# Shaping a minibinder against RecX

The surface this binder covers on RecX, a regulatory protein from Bacteroidaceae, is formed by helices and their adjoining loops, with hydrophobic patches set among charged and polar side chains. The 67-residue minibinder meets it with an N-terminal loop and two helices. All structures and binding effects described here are computed, and none has been measured.

Target sequence: MEINDARVSAARLCSQQERCSSDIIEKLHQWQIPDKDIDRILAFLKKENFLDDRRYATLYVKDKFRINKWGKIKIRYMLRQKQVPEELIEEALNSLSDNDYRETCLQLLRSKIKSIKDTNPLARKAKLLRFASQRGFESEVIYKAMMRLGE

Starting binder: RPPRYSPSEQRLRLRLRVKAFVLHAAATGDPRAIAAASRQYAREYRRAIRNYRQSLSDFDDDDDDDQ

A model of the two together, with the target as the first chain:
């Protein structure tokens, strides 16, 4: 693929959904674009506001928390795999309301309790902790939510 | 269920779609390629408007011809 075609195609990809730099670099490699031309295309996409890793991280955190009900541990891990700079990841995670974060964890546990059949309090507590931990919530947040539910 | 995009985010998404269309049209200059890109853009634009209207629950079959 020639550089002008790649530039137009990359802009189209960014216009269809929010992308991070690593997503676009991967596509440009698949299109066999030389590394020097990759840098030029990225600079163009950033200048024209098609690509913005800060904006990507903010929307990613918002989407994964609000829709998928992921905790910060899991969201951070996934953004690191996308090679988003650590400063931008933490900025985006810190934009979540602490109250919304705690309330989401509480509601997840409240729903999960209905499916736990164990009567042993330690077994119930272990299952609740495992469930919320697998979604990426911190142990301290989970314990505080369990205390509010009388668990 | 909360909407995926705020109004400002939605406006940015639409603006970027227009910019990508302009880039494609400028790069080709071919009337058939421009027509094809225009049809693709129109489909994507209608989808974005439909998603926004679904969040408001106020509009059926009403395109943006009155905007």
């Amino acid at each position: 693929m020639e550089i002008n075609d790649a530039r137009v195609s990359a802009a189209r990809l960014c216009s269809q959904q929010e992308r991070c730099s690593s997503d676009i670099i991967e596509k440009l490699h698949q299109w066999q674009i030389p590394d020097k031309d990759i840098d030029r295309i990225l600079a163009f996409l950033k200048k024209e506001n098609f690509l913005d890793d800060r904006r990507y991280a903010t929307l990613y955190v918002k989407d994964k928390f609000r829709i998928n009900k992921w905790g910060k541990i899991k969201i951070r891990y996934m953004l690191r795999q996308k090679q988003v700079p650590e400063e931008l990841i933490e900025e985006a995670l810190n934009s979540l309301s602490d109250n919304d974060y705690r309330e989401t964890c509480l509601q997840l546990l409240r729903s999960k309790i209905k499916s736990i059949k164990d009567t042993n309090p330690l077994a119930r507590k272990a299952k609740l902790l495992r469930f919320a931990s697998q979604r990426g919530f911190e142990s301290e947040v989970i314990y505080k939510a369990m205390m509010r539910l009388g668990e | 269920r909360p909407p995926r995009y705020s109004p400002s985010e939605q406006r940015l998404r639409l603006r970027l779609r227009v910019k990508a269309f302009v880039l494609h049209a400028a790069a080709t200059g071919d009337p058939r390629a421009i027509a094809a890109a225009s049809r693709q853009y129109a489909r994507e634009y209608r989808r974005a408007i439909r998603n926004y209207r679904q969040s408001l629950s106020d509009f059926d079959d009403d395109d943006d011809d009155d905007q």

Each round makes one change to the working design, the best so far, and is judged against it.

## The first helix and the loop before it

Round 1 makes L16A in the binder's first helix, where the leucine lies against target S15 and F50. The change is predicted to destabilize the complex severely. No reliable pose emerges, so the alanine's contacts are unknown, but the leucine's bulk is probably needed to seat the helix.

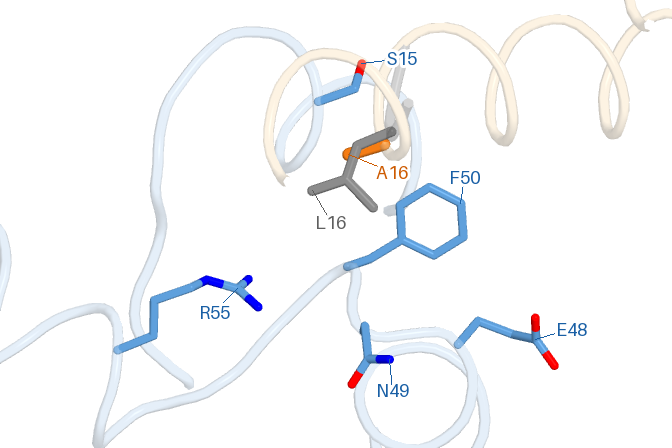
L16A near target S15, E48, F50 and R55, with the old side chain gray, the new one orange and target residues blue. Here and below, any dashes link polar atoms that lie close in one sampled model; the description keeps to bonds found in a majority of the models.

Round 2 turns to the binder's N-terminal loop with P3L, replacing a proline that only grazes target R66. This variant is predicted to bind more tightly and becomes the working design. The leucine nestles against target Y56, L59, Y60 and D63, while the backbone of binder R4 gains a hydrogen bond to D63. A larger hydrophobic side chain seems to fasten the loop to a largely nonpolar patch.

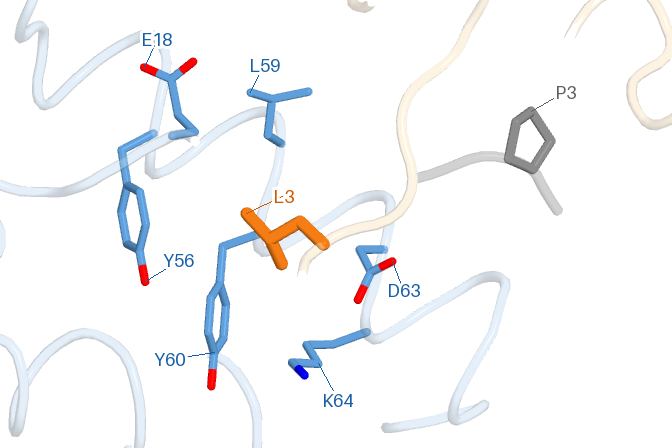
P3L, with the old binder laid onto the new pose, beside target Y56, L59, Y60 and D63.

Binder K19 forms a salt bridge with target E48, hydrogen-bonds to its backbone and leans on F50. Round 3 makes K19S, which is predicted to weaken binding. Serine keeps only the F50 contact, presumably because it has neither the reach nor the charge to engage E48.

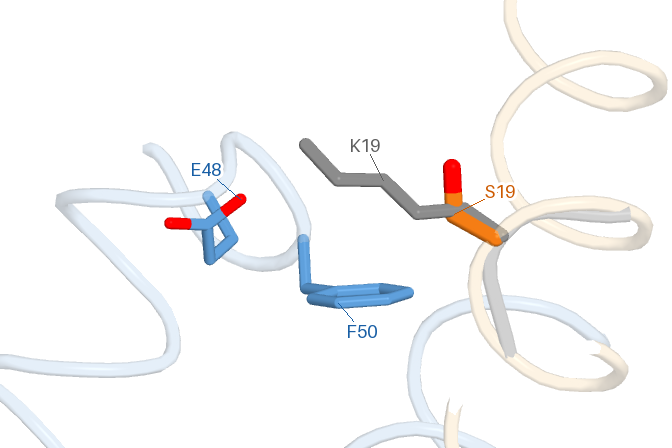
K19S with target E48 and F50.

## The N-terminal loop

Round 4 tries L3N, replacing the leucine that touches target Y56, L59, Y60 and D63. It underperforms in silico. The asparagine merely brushes target R66, and the backbone hydrogen bonds from binder R4 to target D63 and from binder Y5 to target E18 disappear. An amide is close to leucine in size, so its polarity is the likely problem.

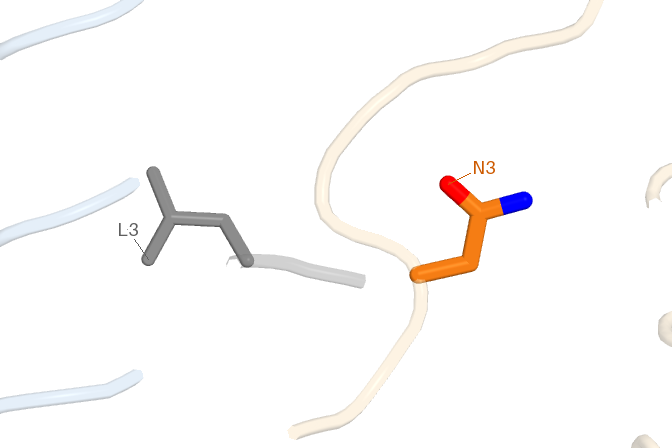
L3N, with the old binder laid onto the new pose and no target residue near enough to draw.

The same leucine, on the same patch, is replaced in round 5 by L3R. The prediction is for weaker binding. Arginine makes only glancing contact with target I67; binder R4 loses its bond to D63, and binder A20 its contact with target F50. A long side chain apparently cannot stand in for leucine here when it ends in a charge.

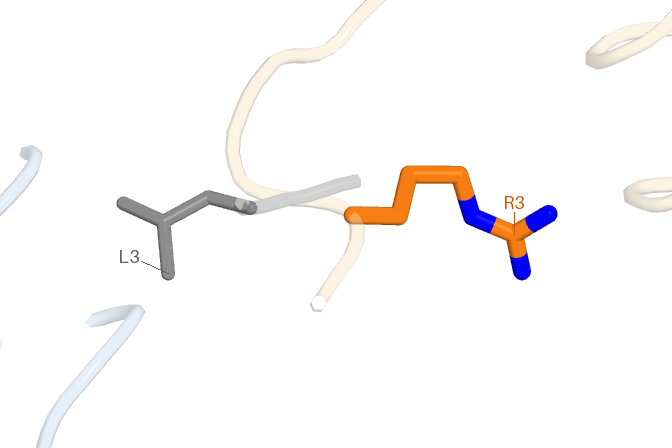
L3R, with the old binder laid onto the new pose and no target residue within drawing range.

Next door, binder R4 rests on target I67 and bonds to D63 through its backbone. R4Y, in round 6, is predicted to be damaging. The backbone bond survives, as it can with many side chains, but the I67 contact does not. Arginine's flexible stem may settle against the isoleucine more readily than a rigid ring can.

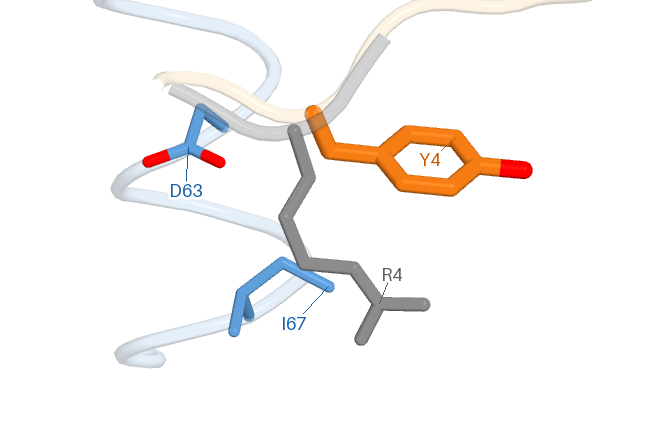
R4Y with target D63 and I67.

Round 7 makes R1Y at the binder's tip, where the arginine sits near the like charge of target K64. The variant underperforms the working design in silico. Tyrosine finds no lasting contact with the target. Removing a repulsion might have been expected to help, and the contacts do not explain the result.

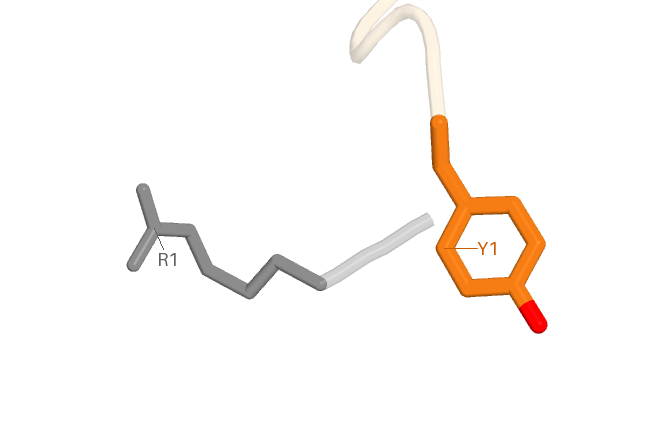
R1Y, with the old binder laid onto the new pose and no target residue close enough to show.

## Around target R12 and Q16

In round 8 the change is R17T, at a first-helix arginine that touches target S15 and hydrogen-bonds to the backbone of target Q16. It is predicted to be advantageous and is carried forward. Threonine hardly reaches S15, yet binder R13 gains packing against target E18, and binder E44 against Q16. Trimming this side chain may give its neighbors room to settle.

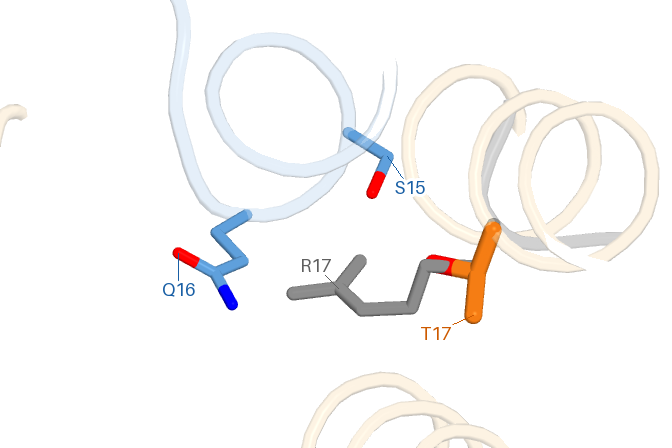
R17T with target S15 and Q16.

Round 9 makes E44D in the binder's second helix. The glutamate forms a salt bridge with target R12 and both touches and hydrogen-bonds to target Q16. The substitution is predicted to stabilize the complex, so it joins the working design. Aspartate keeps all these interactions, and binder R13 gains contact with target Q17. A shorter acid may hold the same partners while giving up less flexibility, though the contacts alone do not establish that.

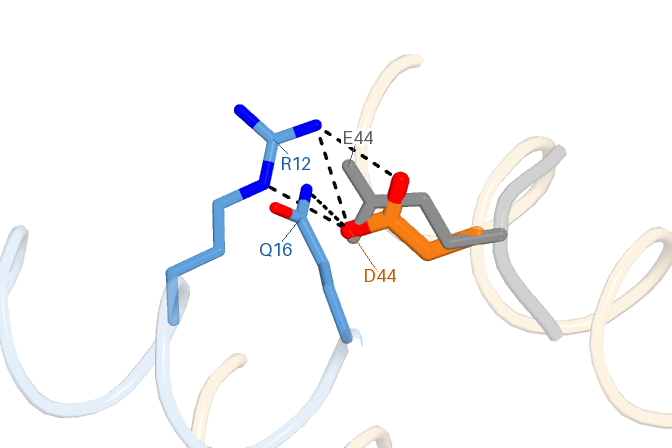
E44D with target R12 and Q16.

With D44N, round 10 swaps that aspartate, paired with target R12 and Q16, for its amide. Binding is predicted to weaken. Asparagine only skims both partners, although binder Q40 now touches R12. Since the shape hardly differs, the negative charge is probably what secures this position.

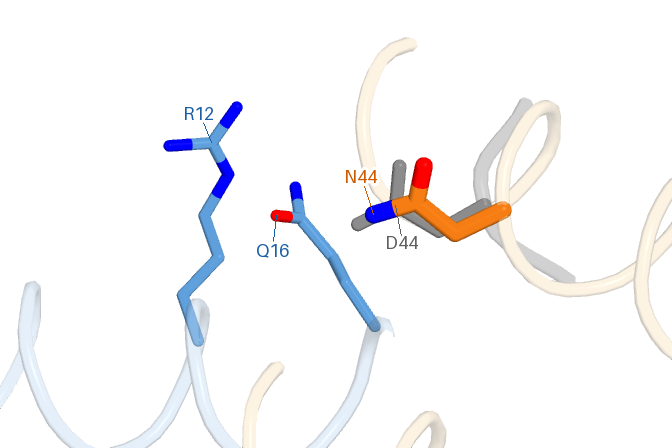
D44N with target R12 and Q16.

Binder Y41, also in the second helix, lies against target R12. Round 11 removes its hydroxyl with Y41F, and the complex is predicted to be less stable. Phenylalanine makes no persistent target contact, and binder D44 loses its hydrogen bond to target Q16, while binder Q40 comes against R12. The hydroxyl may help organize this polar cluster, even though it shows no hydrogen bond to the target itself.

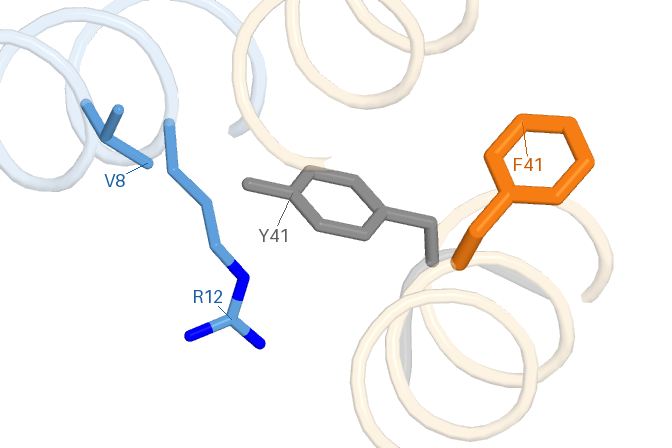
Y41F with target V8 and R12.

## The first helix over target F50 and S15

Round 12 makes A20V, where the binder's alanine sits against target F50. This is predicted to be highly damaging. Valine touches target A11 and R12 as well as F50, and binder H24 gains a hydrogen bond to R12, but binder Y41 loses contact with that arginine. The added contacts likely reflect crowding in a tight space.

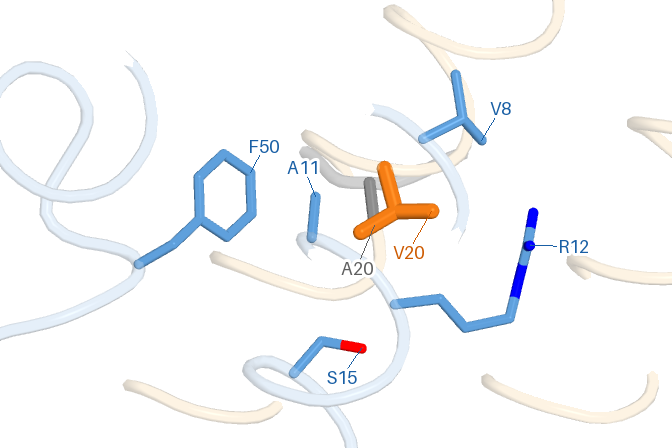
A20V with target V8, A11, R12, S15 and F50.

A20I, in round 13, replaces the same alanine beside target F50. The variant is predicted to bind far more weakly. Isoleucine also reaches target A11 and R12, and binder Y41 again leaves R12. Binder R13 trades its bond to the target Q17 backbone for one to S15, and binder L3 comes off target L59. Branched bulk here appears to disturb the fit well beyond its own site.

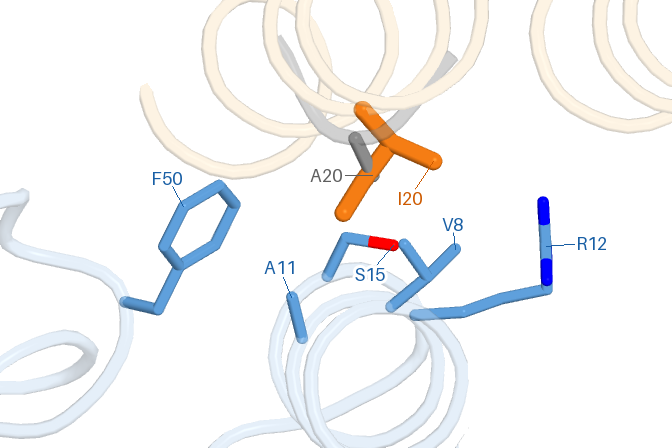
A20I with target V8, A11, R12, S15 and F50.

Round 14 removes the methyl group that touches target F50, with A20G. It underperforms in silico by a wide margin. Glycine scarcely meets target S15 or F50, and the pose shifts: the binder's loop picks up contacts, but binder L16 leaves S15 and binder R13 loses its Q17 hydrogen bond and its packing against E18. Alanine probably fills the gap without crowding it, and it also favors a helix more than glycine does.

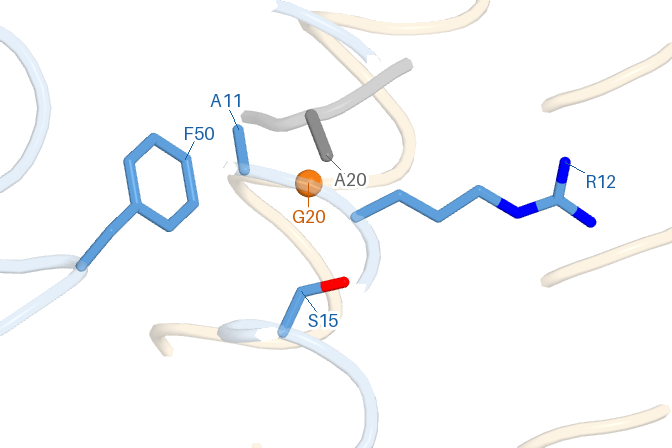
A20G with target A11, R12, S15 and F50.

Binder R13 hydrogen-bonds to the backbones of target C14 and Q17, lies along Q17 and E18, and forms a salt bridge with E18, despite the nearby positive charge of target R55. Round 15 tries R13Y, which is predicted to destabilize the complex. Tyrosine touches S15, Q17 and E18 and hydrogen-bonds to E18, but the salt bridge and backbone bonds are gone. These seem to be worth more than relief from the repulsion.

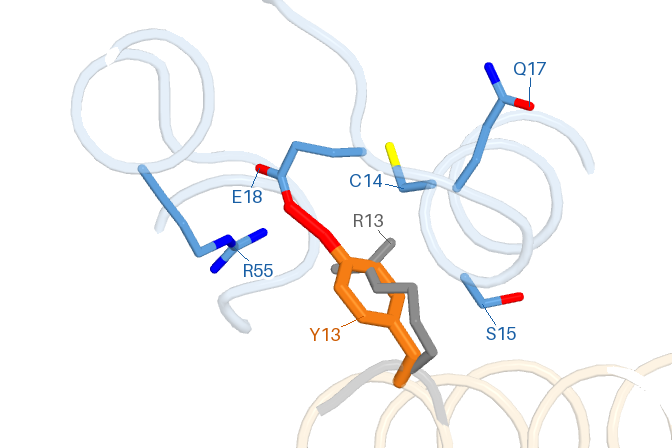
R13Y with target C14, S15, Q17, E18 and R55.

Round 16 returns to the binder leucine that contacts target S15 and F50, with L16D. Much weaker binding is predicted. Aspartate still touches both residues, but binder R13 loses its hold on target Q17 and its packing against E18. Burying a charge beside a phenylalanine is probably costly; taken with L16A, this suggests a need for hydrophobic bulk.

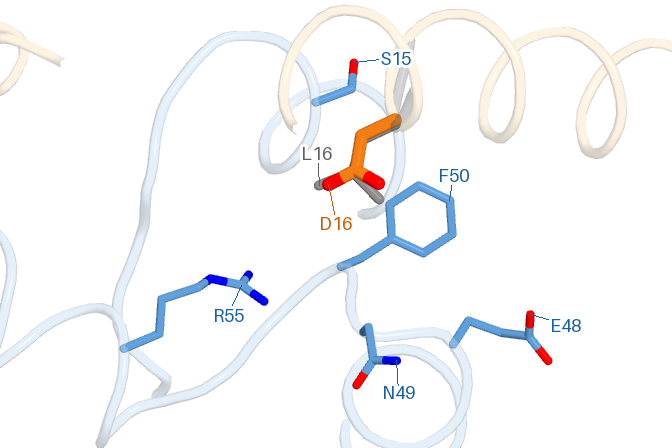
L16D with target S15, E48, F50 and R55.

Round 17 makes T17H, replacing the binder threonine that just grazes target S15. The change is predicted to be damaging. Histidine touches target S15 and Q16 and hydrogen-bonds to the S15 backbone, while binder R13 switches its bond from the Q17 backbone to S15 and stops packing against E18. Like the original arginine, a larger residue here may make its own contacts at R13's expense.

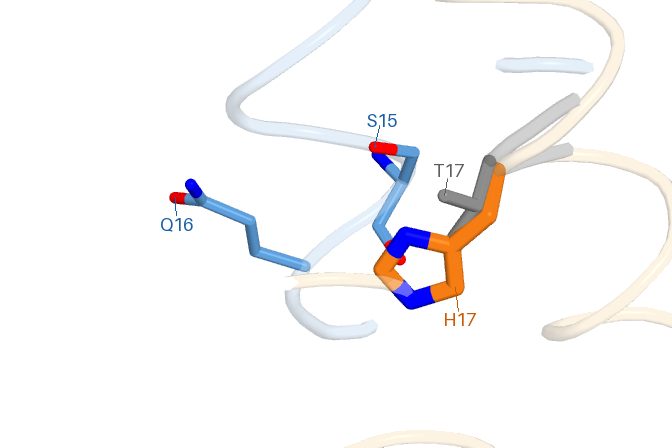
T17H with target S15 and Q16.

## What this surface asks of a binder

The best design overall carries P3L + R17T + E44D. It is predicted to bind much more tightly than the starting binder, and its interface is modelled with confidence.

Final binder: RPLRYSPSEQRLRLRLTVKAFVLHAAATGDPRAIAAASRQYARDYRRAIRNYRQSLSDFDDDDDDDQ

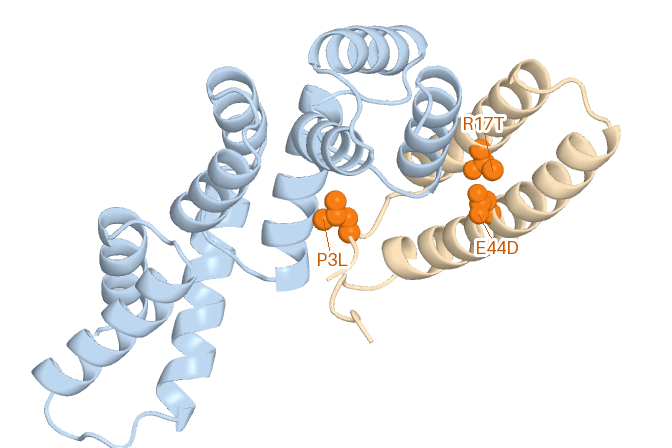
The final complex, with the target pale blue, the binder pale orange and the side chains that differ from the start as orange spheres.

The predictions favor a close hydrophobic fit over target F50, with leucine at binder position 16 and alanine at 20. These are the most sensitive positions tested: shrinking or charging the leucine, or replacing the alanine with glycine or a branched residue, carries a large predicted cost. Leucine at binder position 3 adds an anchor on target L59 and Y60, where polar and charged replacements fail to settle. Arginine is preferred to tyrosine at binder position 4, beside target I67, and for unclear reasons at position 1.

Around these anchors, the models favor complementary charges: binder R13 for target E18 and the neighboring backbone, binder K19 for target E48, and a short acid at binder position 44 for target R12 and Q16, with binder Y41 keeping its hydroxyl alongside. Binder position 17 does best with the small threonine. The things to avoid are neutralizing those salt bridges, burying charge against F50, and adding bulk that gains local contacts while unsettling the neighbors.